# Interface mutations in a minibinder against a dinitrogenase iron-molybdenum cofactor biosynthesis protein

The target is the dinitrogenase iron-molybdenum cofactor biosynthesis protein of *Clostridium carboxidivorans*.

Target sequence: MLLAYSKYILYIKECLNIEFFMKLQFEFGGEFMNYKVAFVSNDGKNVNENFETSRKLFIFEIKENIAEYLETRESDLCFEERGHNEKHMKTLLNLISDCKAIFVKNIGYMALVFLKFNGIKAFETDYSISDVIEGILSSSFEI

Starting binder sequence: QRRARLTIKPRKGEPPMSLAESSAELAEQVAEQLEERDPELYREAKRRLDAARNGGDDEALEDEAFDLFEEMVEKYDIEIDFEEEDDEQ

Folding the sequences together gives this model.
């Protein structure tokens, strides 16, 4: 109880962005099924890449309030093909079709619409993967 | 001003379908909501998507759906709102 309360206070103080963490609680707070979330990152530490230009997707599975790294998924397209927005976007959408949510630094309108239509929630952030995961897991905490 | 604000019903809770078919459904919903403004666009969109479906090639259907969506967004500067599940009564 005290540790979970302290973690909540720490997120508020560090971020000063209550809206982002409230969105996490809204999306994940009532979820009891196992699900996957994806992070777009070039270093495996921070959410720091745009969706449409990304190469690596770090996949975590959330089970009963435990987050486990599952795998890294990569686009097979060469650098030049990744510059062709439509083809690369289709590849990325297929790579995360089993995910409930994706975390990116930025995402274009077209990709956002397709994700939302397919029930995949997109979050724009530049937080670390560990901070976002802590926010997701804290959303299941009820006082 | 050509800005169009459309409301789209997301697929949350529906059976899974391929990216090609889900993309086609999205393009159809957008075109359907533009029907009063541009009936020719609506008819053309339906014709192109139906032809791609009948061809049986998922890649061709996916390409057609993405092309149509991009064309409609460029023509009308579309802003899409998705229906929310959490309505308070």
């Amino acid at each position: 109880m005290l540790l979970a309360y302290s973690k909540y206070i720490l997120y508020i103080k560090e971020c000063l962005n209550i809206e982002f963490f409230m969105k996490l609680q809204f999306e994940f707070g009532g979820e009891f099924m196992n699900y996957k979330v994806a992070f777009v990152s070039n270093d495996g530490k921070n959410v720091n890449e745009n969706f449409e230009t990304s190469r690596k997707l770090f996949i975590f599975e959330i089970k009963e309030n435990i987050a486990e790294y599952l795998e890294t998924r990569e686009s097979d397209l060469c650098f030049e093909e990744r510059g062709h927005n439509e083809k690369h976007m289709k590849t990325l959408l297929n790579l995360i079709s089993d995910c409930k949510a994706i975390f990116v630094k930025n995402i274009g309108y077209m990709a956002l619409v397709f994700l939302k239509f397919n029930g995949i929630k997109a979050f724009e952030t530049d937080y670390s993967i560990s901070d976002v995961i802590e926010g997701i897991l804290s959303s299941s905490f009820e006082i | 001003q050509r800005r169009a604000r459309l409301t789209i019903k997301p697929r949350k809770g529906e059976p899974p379908m391929s990216l090609a078919e889900s993309s086609a459904e999205l393009a159809e919903q957008v075109a359907e909501q533009l029907e009063e403004r541009d009936p020719e666009l609506y008819r053309e969109a339906k014709r192109r998507l139906d032809a791609a479906r009948n061809g049986g090639d998922d890649e061709a259907l996916e390409d057609e759906a993405f092309d149509l969506f991009e064309e409609m967004v460029e023509k009308y500067d579309i802003e899409i709102d998705f229906e929310e599940e959490d309505d308070e009564q």

All structures and outcomes described here are computed rather than measured, and real binding may differ.

## Helix 1, strand 2 and the adjoining loop

S23W in helix 1 and I80W in strand 2 together leave the binder's predicted hold on the target tighter than in the starting design. Trp23 lies against target Phe114, as the serine did. Trp80 replaces a backbone hydrogen bond to target Tyr109 with packing against it, and keeps the contact with Val113. Binder Leu19 and Ser22 also reach Phe114, while binder Phe66 and Phe69 leave it. The indoles plausibly cover more nonpolar surface, although neither can be credited alone. This variant becomes the reference.

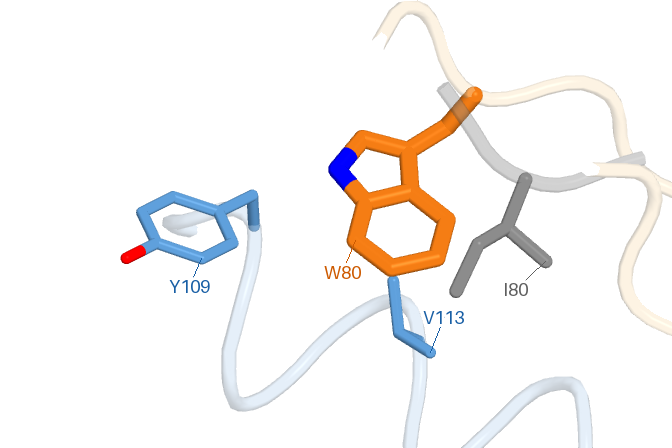
I80W beside target Tyr109 and Val113, with the old side chain gray, the new one orange and target residues blue. These views use one predicted model apiece and draw its polar contacts as dashes; the description keeps to bonds found in a majority of the models.

For the F82W variant, in the loop after strand 2, binding probably deteriorates sharply. Phe82 rests on target Leu112, Val113 and Lys116, whereas Trp82 meets Glu86, Met89, Met110 and Phe114 in a shifted pose. The larger ring may not fit the original site, and Phe82 is retained.

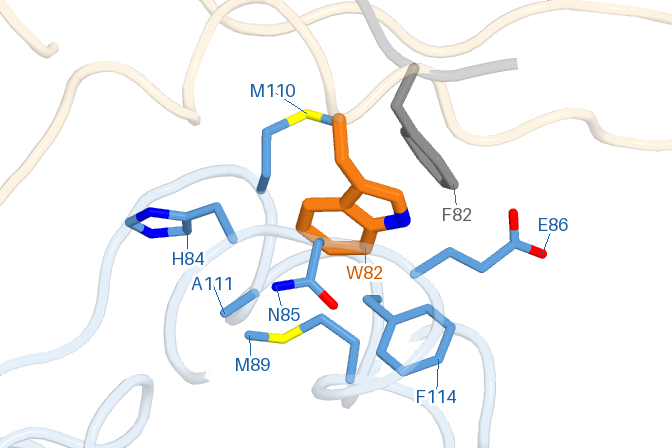
F82W, with the old binder laid onto the new pose, near target Glu86, Met89, Met110 and Phe114.

## The paired faces of helices 1 and 3

With W23F in helix 1 and F66L in helix 3, the modelled interaction is undermined. Phe23 keeps target Phe114 and adds Lys90 and Leu93. Phe66 spans target Glu86, Met89, Lys90 and Met110, but Leu66 touches only Glu86. New salt bridges from binder Glu59 and Glu62 to target Lys87 and Lys90 do not rescue the variant. Lost cover over the methionines is a plausible cause, though the mutations are not separated.

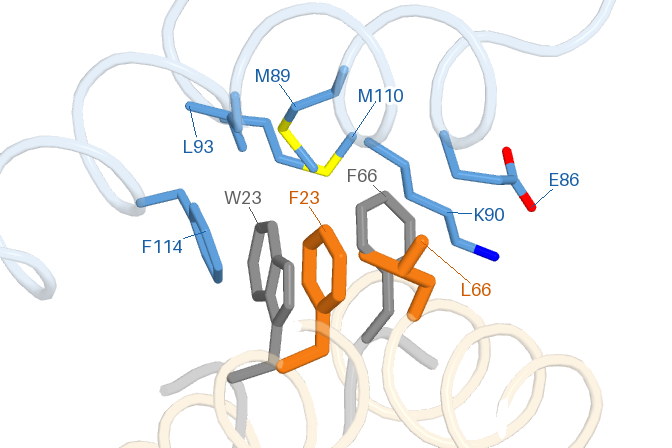
F66L and W23F among target Glu86, Met89, Lys90, Leu93, Met110 and Phe114.

W23Y alone leaves the predicted hold looser than in the reference. Tyr23 still packs against target Phe114 and adds a hydrogen bond to Asn94, so the contacts do not readily explain the decline. The broader indole may simply fill this space better than a phenol. Trp23 stays.

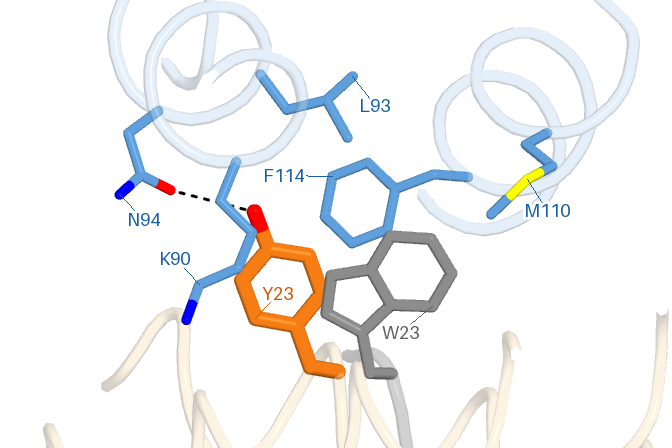
W23Y near target Leu93, Asn94 and Phe114.

For the variant combining E25R in helix 1 with F69A in helix 3, binding probably deteriorates greatly. Arg25 leans on target Phe117, as the glutamate did. Ala69 only grazes Met110, where the phenylalanine covered both Met110 and Val113 of the target. Binder Gln29 also loses Phe117, and binder Phe82 loses Leu112. New hydrogen bonds to target Tyr109 and Asn118 do not compensate. A gap at position 69 is a likely contributor, but the charge reversal may also matter.

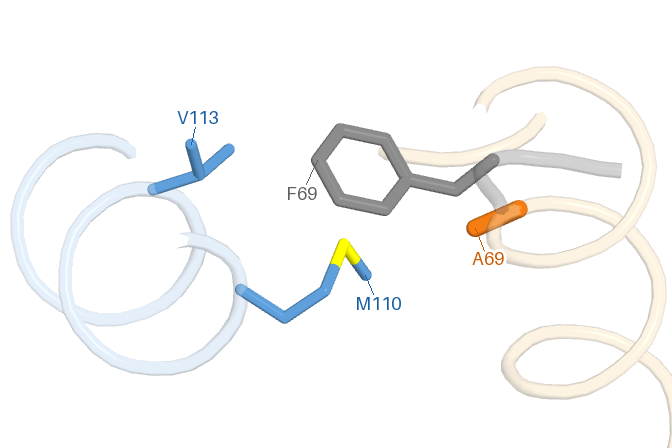
F69A beside target Met110 and Val113.

Due to F69L, the interaction is predicted to be reinforced. Leu69 keeps target Met110 and gives up Val113. Elsewhere, binder Trp23 gains target Met89 and binder Arg11 forms a hydrogen bond to Asn118, while binder Phe82 loses Lys116. Leucine may provide enough nonpolar bulk for Met110 while letting neighbouring side chains settle more favorably. The reference now carries S23W, F69L and I80W.

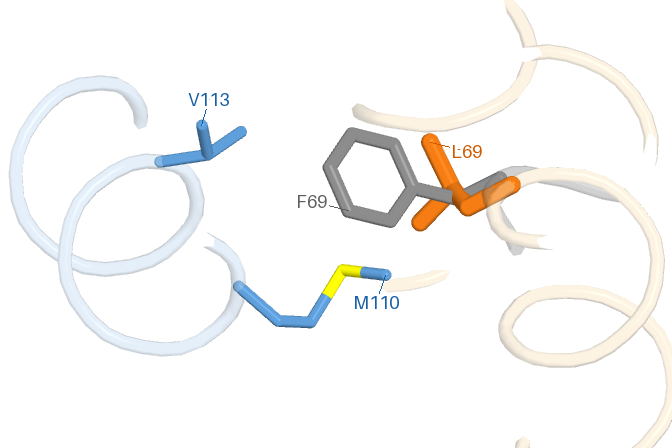
F69L beside target Met110 and Val113.

## Loop, strand and helix contacts around the hydrophobic patch

R11K, in the loop before helix 1, leaves the modelled hold looser than in the new reference. Both residues pack against target Phe117 and share a backbone-to-backbone hydrogen bond with it, but lysine lacks the bond to Asn118. Since the charge is conserved, the reach and hydrogen-bonding geometry of the guanidinium group appear to matter. Arg11 is kept.

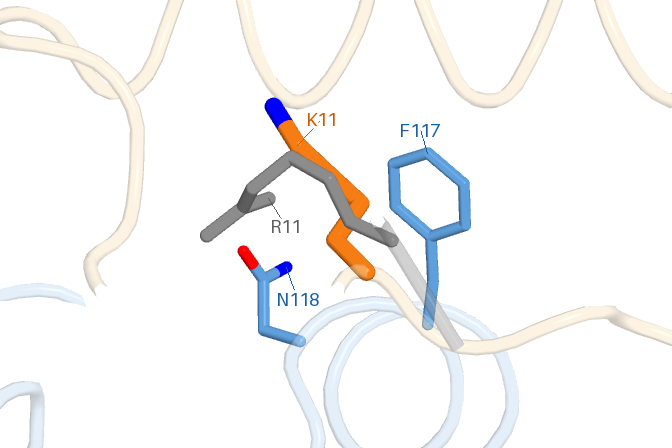
R11K next to target Phe117 and Asn118.

For the variant with W80V in strand 2 and E88R near the C terminus, binding probably deteriorates markedly. Val80 keeps target Val113 and restores the backbone hydrogen bond to Tyr109, but no longer packs against that tyrosine. Binder Ile8 loses target Val113 and Lys116, and Arg11 loses Asn118, although binder Phe82 picks up Lys116 and Phe117. Position 88 has no stable target contact in either form, which points to the missing indole without isolating it.

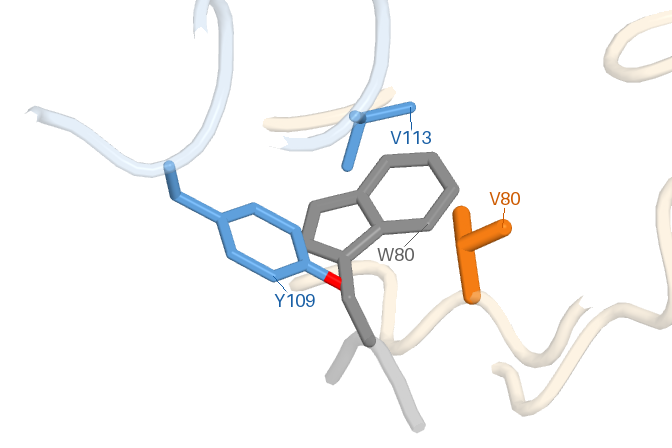
W80V beside target Tyr109 and Val113.

Due to F66V in helix 3, the computed interaction is undermined. Valine retains target Lys90 but releases Glu86, Met89 and Met110. Binder Trp23 also loses Met89, and Leu19 loses Phe114. This single mutation suggests that hydrophobicity is insufficient here without the reach of the ring. Valine is also less suited to a helix. Phe66 remains.

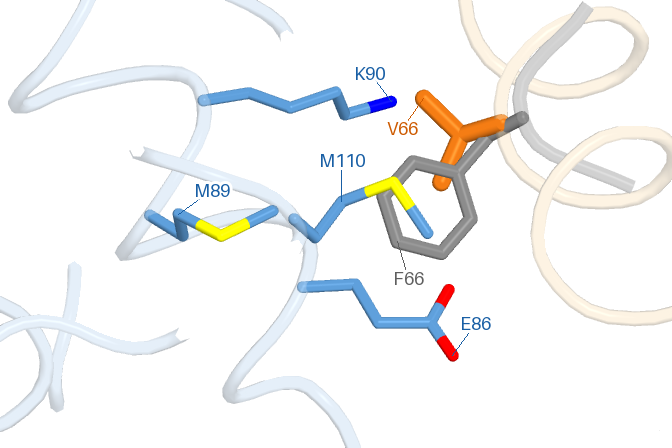
F66V facing target Glu86, Met89, Lys90 and Met110.

The loop mutations R11E and E84K leave the predicted hold much looser than in the reference. Glu11 preserves the backbone bond and packing with target Phe117 but lacks the hydrogen bond to Asn118. Neither residue at binder position 84 touches the target consistently. The lost bond may contribute, but the contacts do not explain the size of the decline, and either charge reversal could be involved.

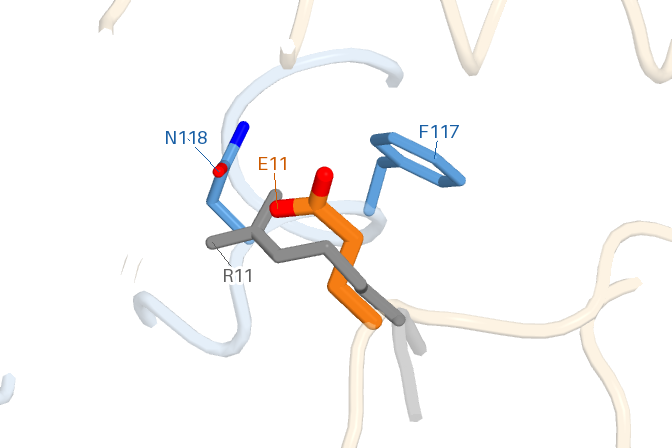
R11E next to target Phe117 and Asn118.

For the I8F variant, in the same loop as Arg11, binding probably deteriorates substantially. Ile8 nestles against target Val113, Lys116 and Phe117, whereas Phe8 misses Val113. Binder Trp23 also loses target Met89 and Met110, and Gln29 loses Phe117. The rigid ring may be too bulky for this site, disturbing packing well beyond its own position. Ile8 is retained.

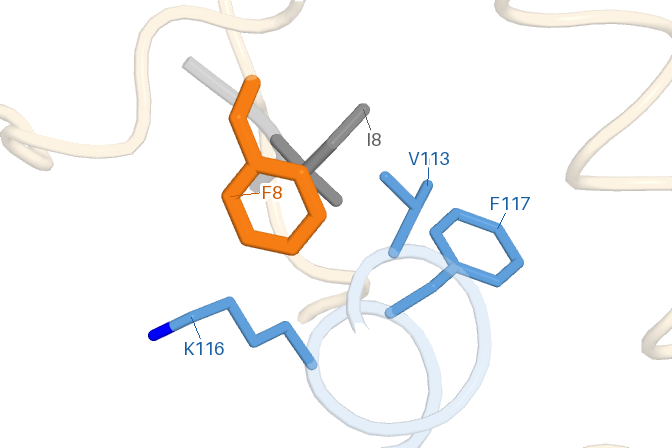
I8F against target Val113, Lys116 and Phe117.

## Helix 3 and the charged edge

With E62Q and F66K, both in helix 3, the modelled interaction is severely undermined. Gln62 leaves target Lys90 and only brushes Glu86 and Met110, while Lys66 trades the ring's broad packing for a marginal contact with Met110. The pose shifts: binder Pro10 and Met17 move onto target Phe117, Ile8 loses Val113 and Lys116, and Arg11 loses its backbone bond. A charged side chain probably suits the methionine surface poorly, and removing an acid near Lys90 may add to the cost.

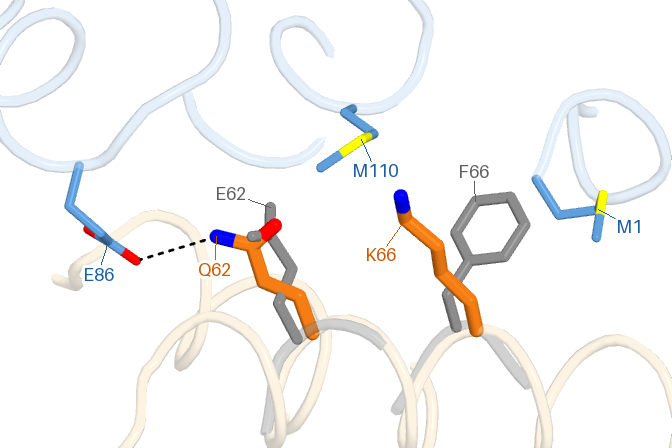
F66K and E62Q, with the old binder laid onto the new pose, near target Glu86 and Met110.

E59Q and D63R, in the same helix, leave the predicted hold looser than in the reference. Glu59 has only a faint contact with target Lys87, while Asp63 forms a salt bridge with Lys90 and lies near the like-charged Glu86. Neither replacement makes a lasting target contact. Binder Asp67 also ceases to lie close to Glu86, so relief of repulsion apparently does not offset the loss of acids facing the lysines. Both original residues are kept.

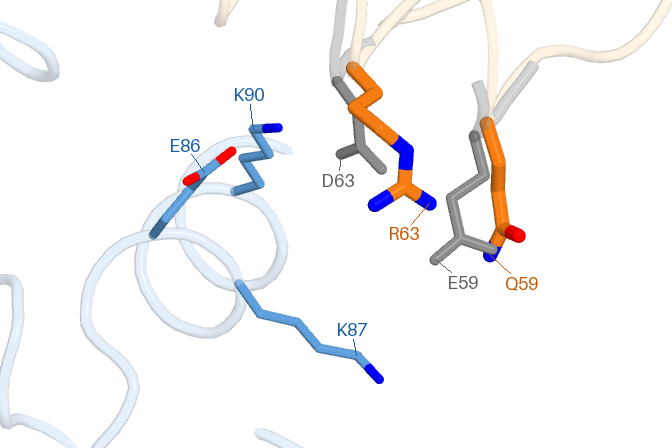
D63R and E59Q near target Glu86, Lys87 and Lys90.

## The surface around target Phe114 and Phe117

For the variant with L26A in helix 1 and F82A in the loop after strand 2, binding probably deteriorates steeply. Leu26 bridges target Val113, Phe114 and Phe117, but Ala26 reaches only Phe117. Ala82 gives up the contacts with target Leu112 and Val113. Binder Leu69 and Trp80 pick up Val113 and Leu112, respectively, without rescuing the variant. Both truncations probably leave nonpolar surface poorly covered, and their separate costs are unknown.

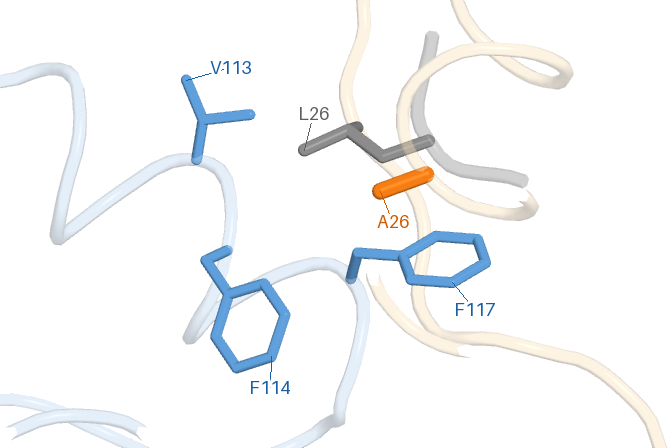
L26A facing target Val113, Phe114 and Phe117.

Due to R11Q, the predicted interaction is undermined. Glutamine maintains the backbone bond and packing with target Phe117 but does not bond to Asn118, and binder Trp23 loses target Met89. Although an amide can donate hydrogen bonds, this shorter side chain seems unable to stand in for arginine, which stays.

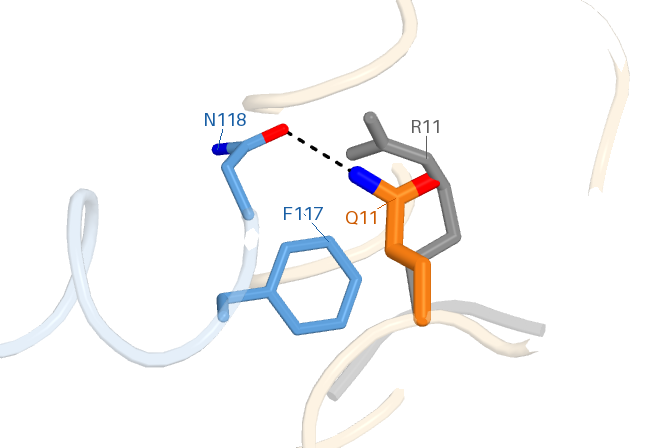
R11Q next to target Phe117 and Asn118.

L19F and E25D, both in helix 1, leave the modelled hold looser than in the reference. Phe19 keeps the leucine's contacts with target Asn94 and Phe114, adding Leu93, Ser97 and a backbone hydrogen bond to Asn94. Asp25 still touches Phe117. However, binder Ile8 loses target Lys116, Arg11 loses Asn118 and Gln29 loses Phe117. The local gains may come at the expense of the neighbouring fit, though either mutation could be responsible.

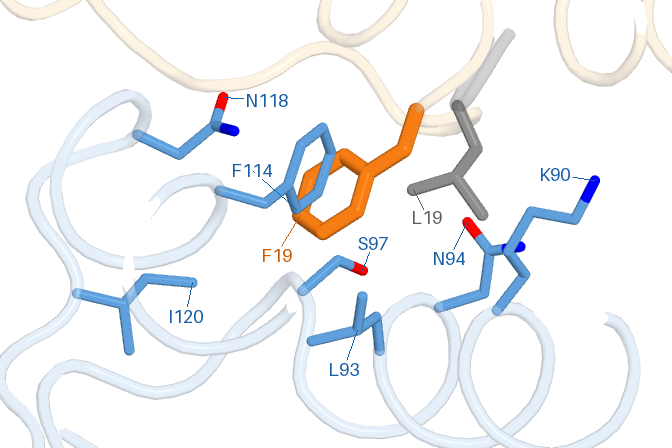
L19F near target Leu93, Asn94, Ser97 and Phe114.

For the variant with the loop mutations R11F and E84Q, binding probably deteriorates considerably. Phe11 retains the packing and backbone bond with target Phe117, but its ring cannot replace the hydrogen bond to Asn118. Binder Glu62 also loses target Lys90. Position 84 makes no persistent contact before or after, although an indirect effect cannot be excluded. The reference is unchanged.

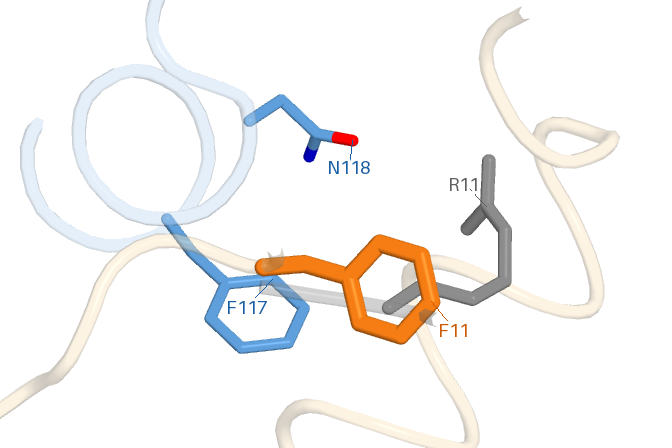
R11F next to target Phe117 and Asn118.

## The complete interface

The best design carries S23W, F69L and I80W. It is predicted to bind far better than the starting design, and its interface is modelled with confidence.

Final binder sequence: QRRARLTIKPRKGEPPMSLAESWAELAEQVAEQLEERDPELYREAKRRLDAARNGGDDEALEDEAFDLLEEMVEKYDIEWDFEEEDDEQ

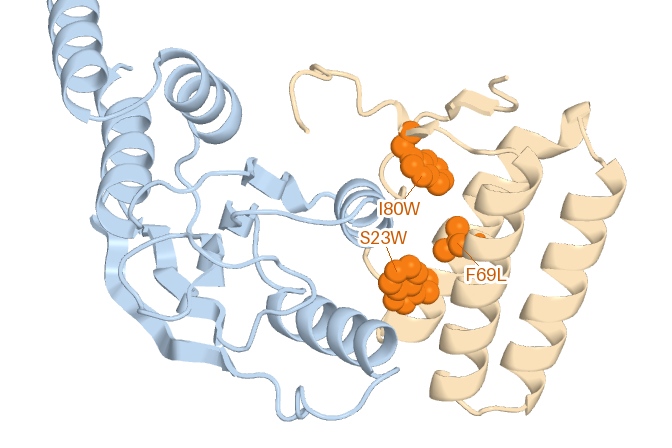
The final complex, with the target pale blue, the binder pale orange and side chains that differ from the start as orange spheres.

The predictions favor closely fitted nonpolar cover of the target's helical patch formed by Met89, Tyr109, Met110, Val113, Phe114 and Phe117. On the binder, this means large aromatics at Trp23, Phe66 and Trp80, medium aliphatic side chains at Ile8, Leu26 and Leu69, and Phe82 against target Leu112 and Val113. Support for Leu26 and Trp80 comes only from paired mutations.

At the edges, the predictions favor binder Arg11, the only residue tried there that bonds to target Asn118 as well as engaging Phe117. They also favor keeping the helix 3 acids near target Lys87 and Lys90, especially the Asp63 salt bridge, again on evidence from paired mutations.

The changes to avoid, by these predictions, are larger rings at binder positions 8 and 82, a small or charged residue at 66, and alanine in place of the hydrophobic contact residues. Added hydrogen bonds or salt bridges do not rescue the modelled binding of variants that lose this packing.